# Side-chain changes in a minibinder for a Haloferax ArsR regulator

The target is an ArsR family transcriptional regulator from Haloferax.

Target sequence: MNIEDVCSALSNPTRRRLMSLVIARGPMSSKQAHEIYQRKFETYRRESIYKSLETLVSANLLEKAYDEDDGLRYSARIAQLQLNLEDMEVESVAE

Starting binder sequence: GRSEVRALVLRALSEALQEYEEENEGEEEDEEDPDVIAAYQILDDPGEPQESEAGRQLAALRDEIIEAALNGEISFEEMKARIFAALAQ

Here is the predicted structure of the unmutated complex.
Amino acid sequence: MNIEDVCSALSNPTRRRLMSLVIARGPMSSKQAHEIYQRKFETYRRESIYKSLETLVSANLLEKAYDEDDGLRYSARIAQLQLNLEDMEVESVAE
Amino acid sequence: GRSEVRALVLRALSEALQEYEEENEGEEEDEEDPDVIAAYQILDDPGEPQESEAGRQLAALRDEIIEAALNGEISFEEMKARIFAALAQ
């Protein structure tokens, strides 16, 4: 994992909230994430939710899965990270 | 099998949409591209009937691509290219 990408992706409160939702609730579509986010936090544009989820995928925090019936779903690749400040690296914590 | 091909075509749709939006990334707008909205709807719930003309056209293209893939007539990159072209219209 690239520390710059991870720190940048998690620097935004919307992306942190989305990361937490996907970890807590398991795989979900961008429509589901949008509905839950708006119910729990604030009105937000659907396109912005989609872009936020894709940013988390690009940082390797989420992954995408495709199903013929359920469509595109986002799931958490990891729930815990470890920062090595000596090396300035981000490592996944296997769990 | 048919289910695996259908999932692969959804992946092609997702990748083509991502590439299209990256090329057209200028700013976030309230203006909605009906082809992009239709693509999101198909990705979120591929089994739902499409109510917009853009949605019906994109779903028809998806079905054509599925049949071509089942017959071994189209590559993954060709799937993406056809979808990208439909989004760019």

Every structure and every shift in binding described here is a computed prediction, not an experimental observation.

## D44A

Is D44A a neutral change for binding? No, it is predicted to be detrimental relative to the reference, the best design so far, which here is the starting binder. Asp44, in the binder's second helix, hydrogen-bonds to target Ser30 and rests against Lys31. Alanine's side chain cannot make that bond, which may be why the variant has no reliable placement on the target.

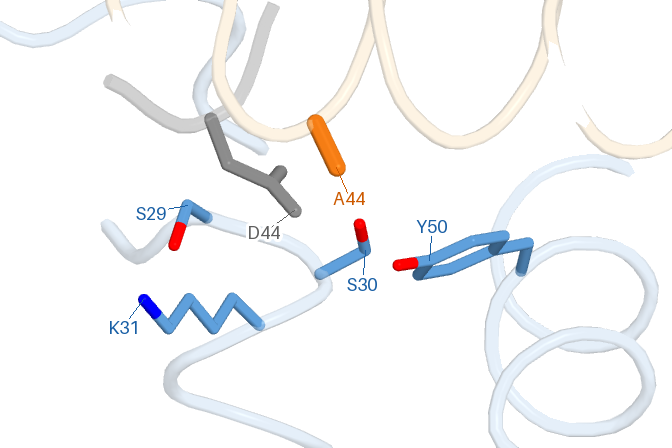
D44A beside target Ser30 and Lys31, with the old side chain gray, the new one orange and target residues blue. The close-ups each come from a single predicted structure, whose polar contacts are dashed; some don't hold up in repeat predictions, and the text doesn't count them.

## S14V and E25W

Imagine a binder that differs from the reference only by S14V and E25W: how would its affinity compare? It is predicted to be lower. Binder Ser14, in the first helix, lies against target Tyr66, while loop residue Glu25 has no consistent partner. No clear binding arrangement emerges. Branched, nonpolar valine may suit the site poorly, but the tryptophan could also be responsible.

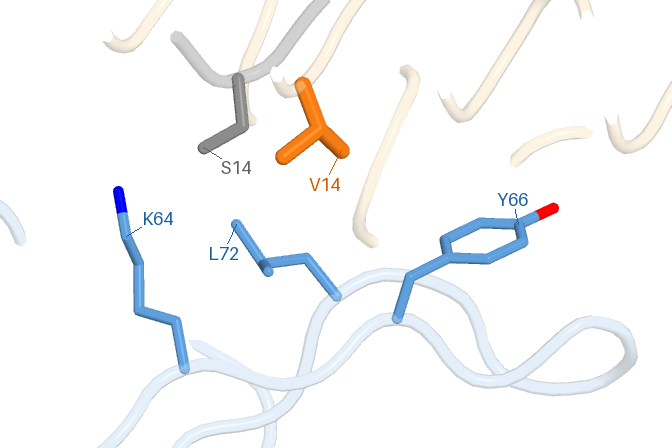
S14V with target Lys64, Tyr66 and Leu72.

## Q18R, E29W and P46N

May I ask whether Q18R, E29W and P46N are bad news for binding? Yes, the prediction says they are. In the reference, binder Gln18 hydrogen-bonds to target Lys64, Glu29 grazes Arg45, and Pro46 nestles against the target loop from Asp69 to Gly71. The variant's position is uncertain. Arginine could repel Lys64, and losing proline could loosen the binder's loop, but these effects cannot be separated.

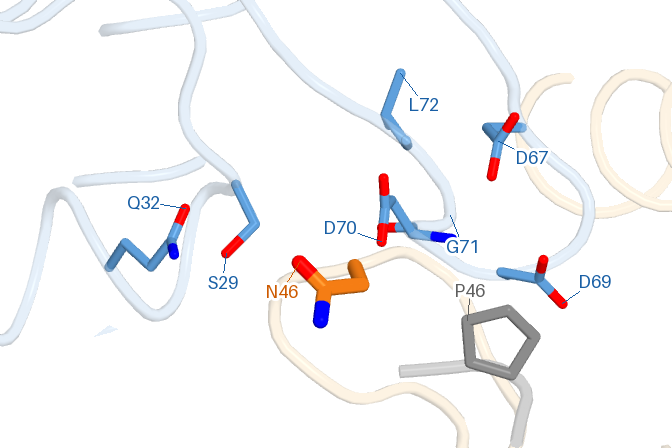
P46N, overlaid on the reference pose, near target Asp69, Asp70 and Gly71.

## L10F, Q18A and D30S

Can you tell me if L10F, Q18A and D30S compromise binding? Yes, modelled binding is compromised. Binder Leu10, in the first helix, meets target Tyr66, and Gln18 reaches Lys64, whereas loop residue Asp30 holds nothing steadily. Phenylalanine may crowd the tyrosine, and alanine gives up a hydrogen bond, though without a dependable complex both explanations remain guesses.

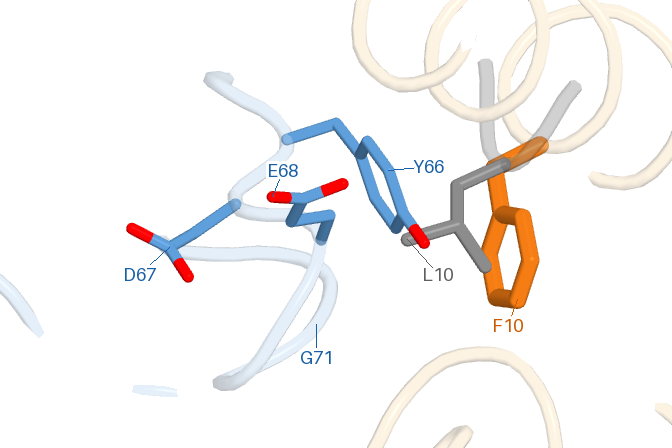
L10F with target Tyr66, Asp67 and Glu68.

## S3W, E25F and D44W

Do S3W, E25F and D44W raise, lower or preserve binding? They are predicted to lower it. Large aromatic groups replace binder Ser3, next to target Glu68, the unengaged Glu25, and Asp44, the partner of target Ser30. The variant finds no convincing fit. Since D44A also fares poorly, losing the aspartate is a plausible cause.

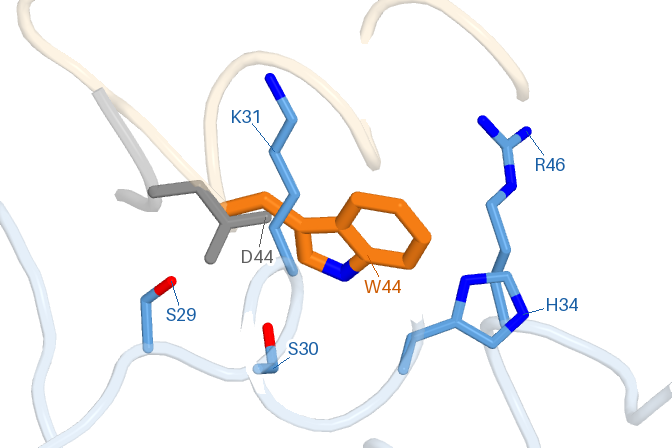
D44W among target Ser30, Lys31 and Arg46.

## E28Q and D30Y

Any binding penalty from E28Q and D30Y? None is predicted, and no bonus either. Neither binder loop position has a lasting contact beforehand. Afterwards Gln28 still has none, Tyr30 only brushes target Lys51, and binder Pro46 loses touch with target Asp70. These positions seem too peripheral to matter much, and the starting binder remains the reference.

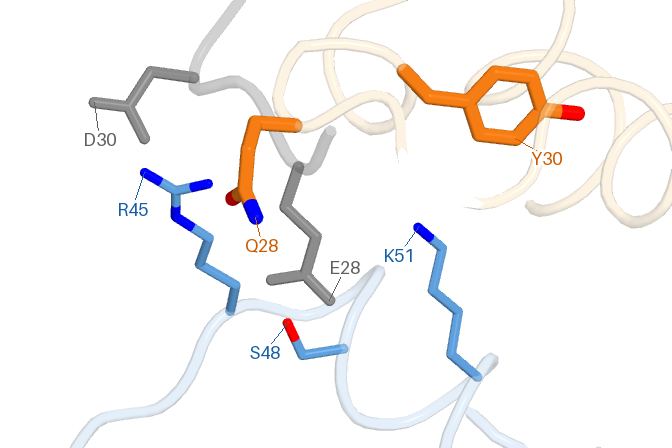
E28Q and D30Y with target Arg45, Ser48 and Lys51.

## L43Y and D45H

Are L43Y and D45H neutral as far as binding goes? No, the computed effect is detrimental. Binder Leu43, in the second helix, sits against target Leu72, and their backbones share a hydrogen bond. Binder Asp45 merely skims target Asp69. The variant cannot be placed with assurance, perhaps because a bulkier tyrosine disturbs the backbone pairing, though histidine may contribute.

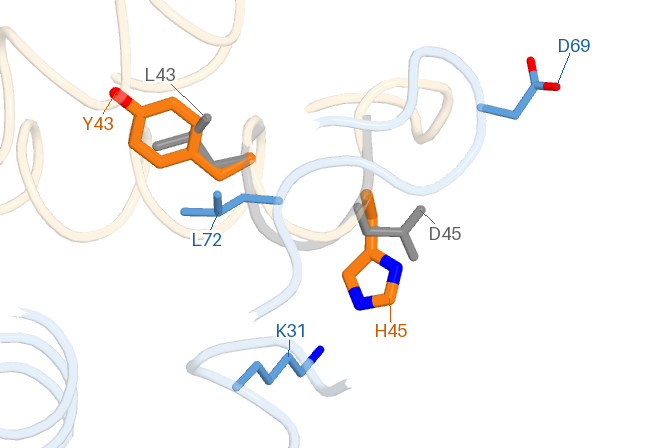
L43Y and D45H with target Lys31, Asp69 and Leu72.

## E28Q and P46K

Suppose the reference carried only E28Q and P46K: where would its affinity stand? Lower, by prediction. Lysine might seem a natural partner for the acidic target loop that binder Pro46 touches, yet no well-defined complex results. Because E28Q is tolerated alongside D30Y, suspicion falls on P46K. Proline's shape and rigidity may count for more here than charge.

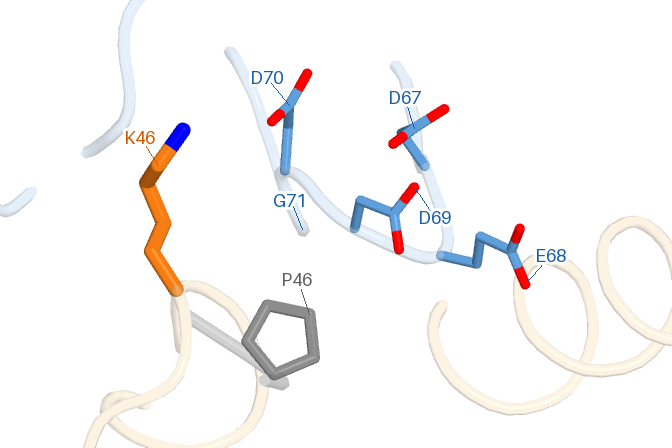
P46K, superimposed on the reference pose, beside the target loop from Asp67 to Gly71.

## D30R and L43R

Would you call D30R and L43R bad news for binding? Yes, as modelled they are. The reference's contact between binder Leu43 and target Leu72 gives way to an unresolved interface. Position 30 has already accepted tyrosine, so the likelier problem is a long, charged arginine where two leucines met.

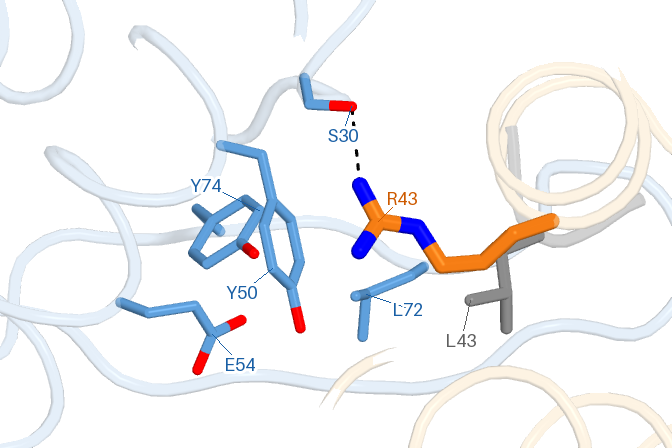
L43R with target Tyr50, Leu72 and Tyr74.

## R6H, L10F and L17V

Do R6H, L10F and L17V compromise binding? Yes, it is expected to weaken. Along the reference's first helix, Arg6 forms a salt bridge with target Glu68, Leu10 contacts Tyr66, and Leu17 just reaches Tyr50. Shorter, mostly uncharged histidine would struggle to keep that bridge, and valine is less comfortable in a helix than leucine. With no trustworthy pose, however, no single change can be blamed.

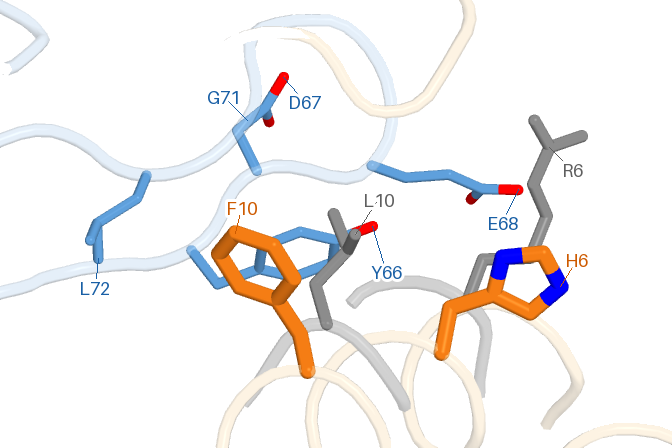
L10F and R6H near target Tyr66 and Glu68.

## Y40L

Does Y40L raise, lower or preserve binding? It raises predicted binding by a wide margin. Binder Tyr40, in the second helix, lies against target Tyr50, whereas Leu40 fits against both Tyr50 and Arg46.

Contacts also appear elsewhere: binder Ser3 hydrogen-bonds to target Glu68, binder Glu21 forms a salt bridge with Lys51, and binder Glu32 hydrogen-bonds to the backbone of Arg46. Such scattered gains suggest that the smaller hydrophobic side chain lets the whole binder seat better. This variant becomes the reference.

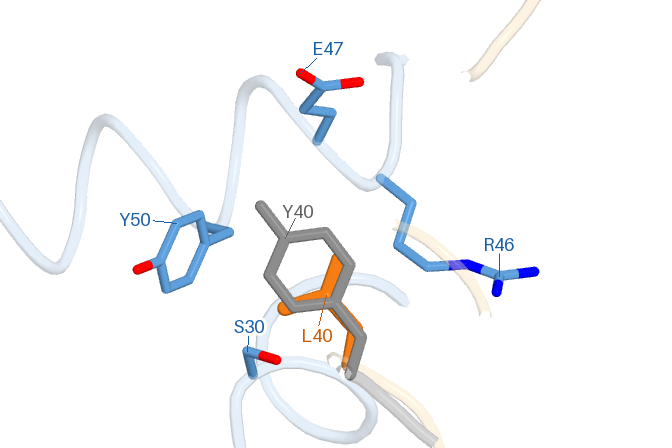
Y40L with target Arg46, Glu47 and Tyr50.

## Q18Y, V36N and P46R

Is there a binding penalty from Q18Y, V36N and P46R? Yes, a large one is predicted. In this reference, binder Gln18 makes only glancing contacts, Val36 in the second helix leans on target Glu47, and Pro46 meets Asp69 and Gly71. The variant has no settled orientation. Proline loss is again a suspect, as is placing asparagine, a poor helix former, at position 36.

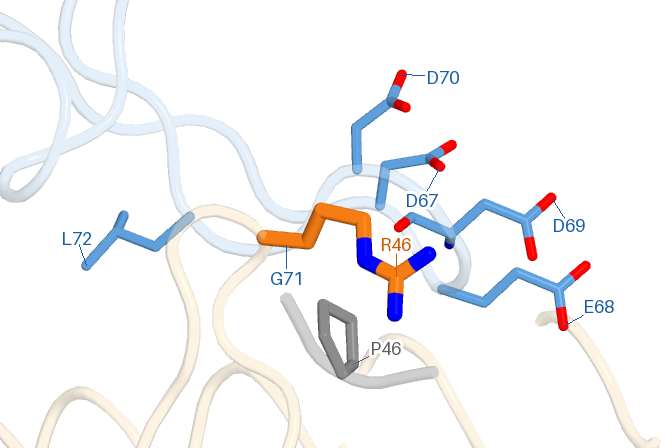
P46R, laid onto the reference pose, near target Asp69, Asp70 and Gly71.

## A7G

Is A7G neutral for binding? No, it is computed to be detrimental. Binder Ala7, in the first helix, presses against target Tyr66, while Gly7 makes only faint contact with Tyr66 and Glu68. Removing the methyl group probably costs both packing and helix stability, since glycine makes a backbone more flexible. The reference keeps its alanine.

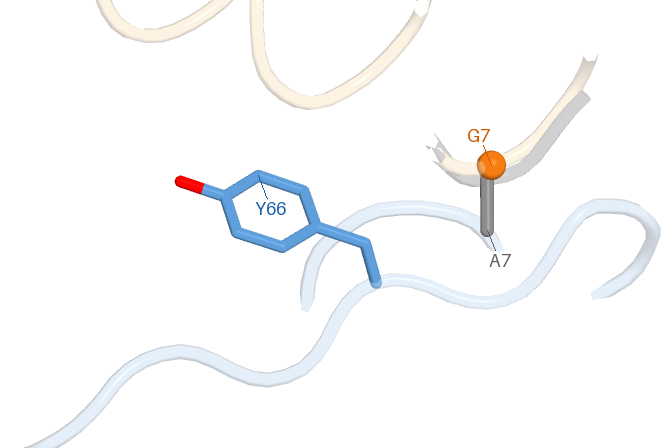
A7G beside target Tyr66.

## S14W and I37Q

Picture the reference with just S14W and I37Q: how does affinity compare? It is predicted to be far lower. Binder Ser14 now hydrogen-bonds to target Lys64 and Tyr66, and Ile37, in the second helix, lightly touches Arg46. No credible complex survives the changes. Tryptophan is plausibly too large for the serine's polar niche, although its effect is not isolated.

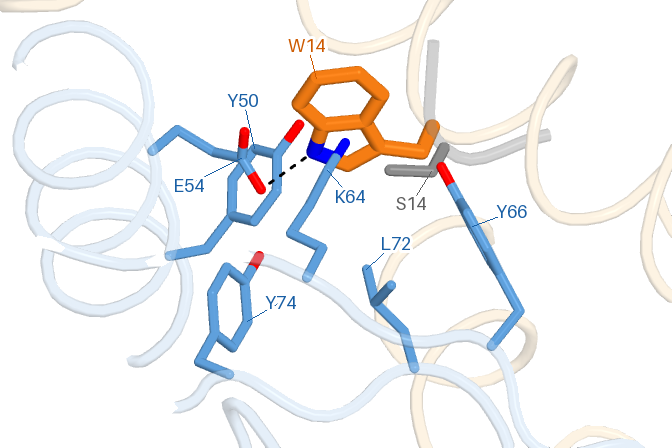
S14W among target Tyr50, Glu54, Lys64 and Tyr66.

## L40Y and P46I

Might L40Y and P46I be bad news for binding? Yes, very bad news in the prediction. One change undoes the leucine that fits against target Arg46 and Tyr50, and the other removes the proline beside target Asp69 and Gly71. The binder's placement becomes doubtful. Restoring tyrosine could explain much of the loss, so this says little about isoleucine itself.

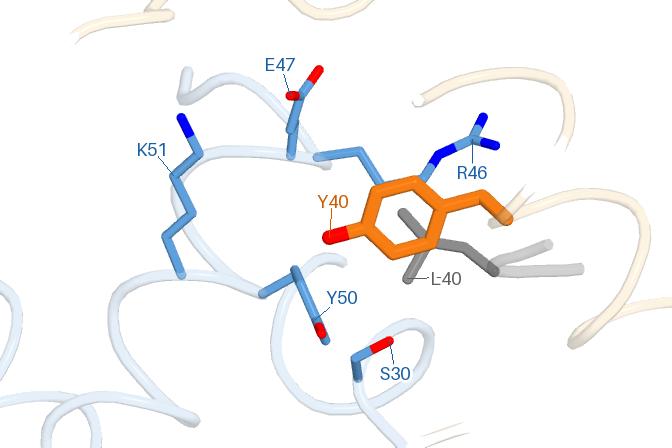
L40Y, overlaid on the reference pose, with target Arg46 and Tyr50.

## A7I, Q41D and G47K

Tell me, do A7I, Q41D and G47K compromise binding? They don't; they are predicted to strengthen it. Binder position 7 trades alanine's contact with target Tyr66 for isoleucine's with Glu68. Previously idle binder positions also join in: Asp41, in the second helix, forms a salt bridge with target Arg46, and loop residue Lys47 forms one with target Asp69.

Nearby, binder Asp44 gains contact with target Ser29, while binder Asp45 loses a salt bridge to Lys31. Matching charges at the interface's edge is a reasonable explanation, but the credit belongs to the set. All three changes carry forward into the new reference.

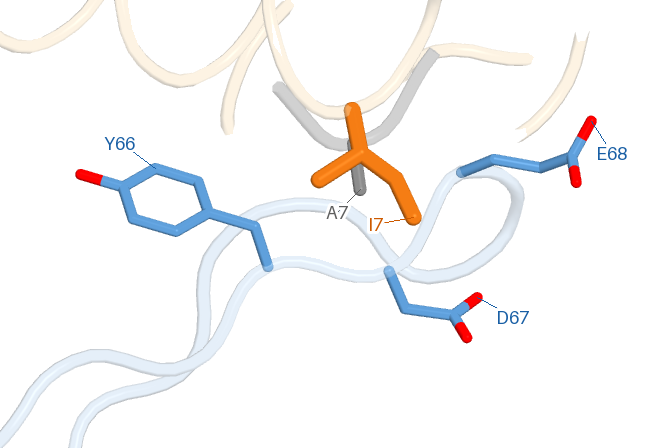
A7I with target Tyr66, Asp67 and Glu68.

## S14D and E21L

Would S14D and E21L raise, lower or preserve binding? They raise it, as modelled. Like serine, binder Asp14 touches and hydrogen-bonds to target Tyr66. It also turns the Lys64 hydrogen bond into a salt bridge and adds hydrogen bonding to Tyr50, despite sitting near the like-charged target Glu54.

Further along the first helix, Leu21 gives up glutamate's salt bridge to target Lys51, but sheds a close like-charge encounter with Glu47 and lies against Tyr50 and Lys51. Binder Gln18 settles against Tyr50, while binder Val36 leaves Glu47. Either change could drive the gain, and both enter the reference.

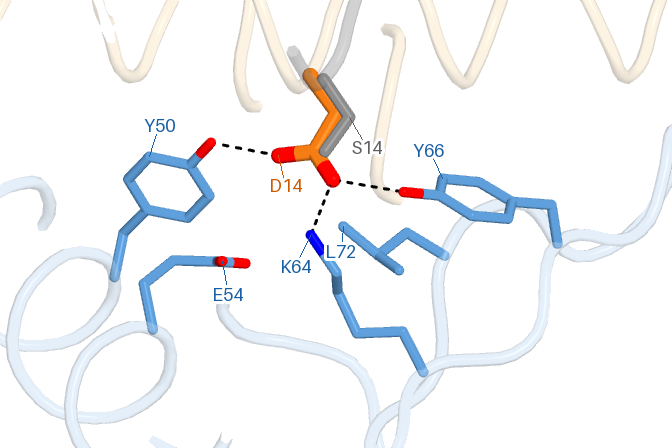
S14D among target Tyr50, Glu54, Lys64 and Tyr66.

## Q18S

Any cost in binding from Q18S? None is expected, nor any gain. Binder Gln18 contacts target Tyr50 and Glu54 and hydrogen-bonds to the latter. Ser18 keeps only Tyr50, while binder Leu21 picks up target Glu47. The Glu54 bond therefore appears dispensable or compensated, and the reference stays as it is.

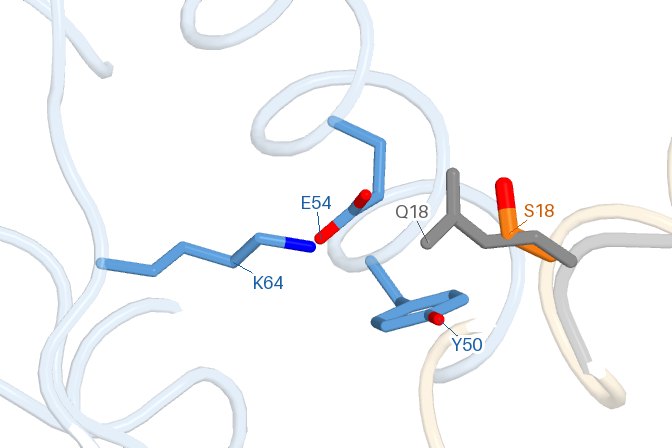
Q18S with target Tyr50, Glu54 and Lys64.

## The resulting design and what the predictions favor

The best design overall combines A7I, S14D, E21L, Y40L, Q41D and G47K. Its predicted binding is far better than that of the start, and its interface is modelled with confidence.

Final binder sequence: GRSEVRILVLRALDEALQEYLEENEGEEEDEEDPDVIAALDILDDPKEPQESEAGRQLAALRDEIIEAALNGEISFEEMKARIFAALAQ

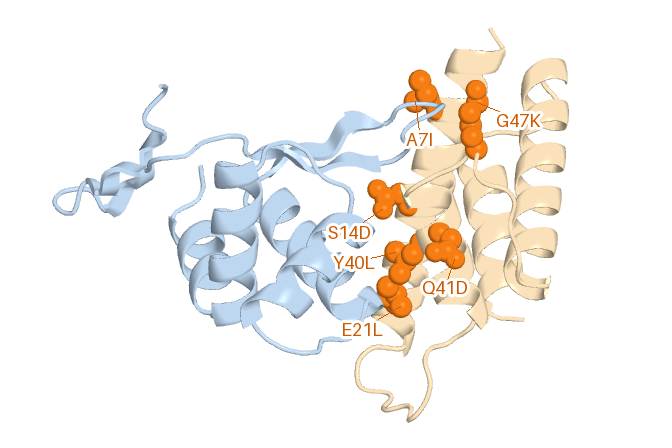
The whole final complex, with the target pale blue, the binder pale orange and side chains that differ from the start as orange spheres.

The predictions favor medium-sized hydrophobic side chains around target Tyr50, supplied by binder Leu17, Leu21 and Leu40. Leucine over tyrosine at position 40 is the clearest preference, because that change is tested alone.

They also favor charges that complement the target: binder Asp14 against Lys64, with hydrogen bonds to Tyr50 and Tyr66, binder Asp41 and Asp44 against Arg46, and binder Lys47 against Asp69. Asp44, which also bonds to target Ser30, is supported by a single change, while the others are supported only in combinations.

Binder Leu43, whose backbone pairs with target Leu72, and Pro46, against the target's acidic loop, look worth keeping, since every variant replacing them fares worse, though always with other changes present. The predictions argue against glycine at binder position 7 and, less firmly, against phenylalanine at 10 and valine or tryptophan at 14. They leave some freedom at loop positions 28 and 30, and accept either glutamine or serine at 18.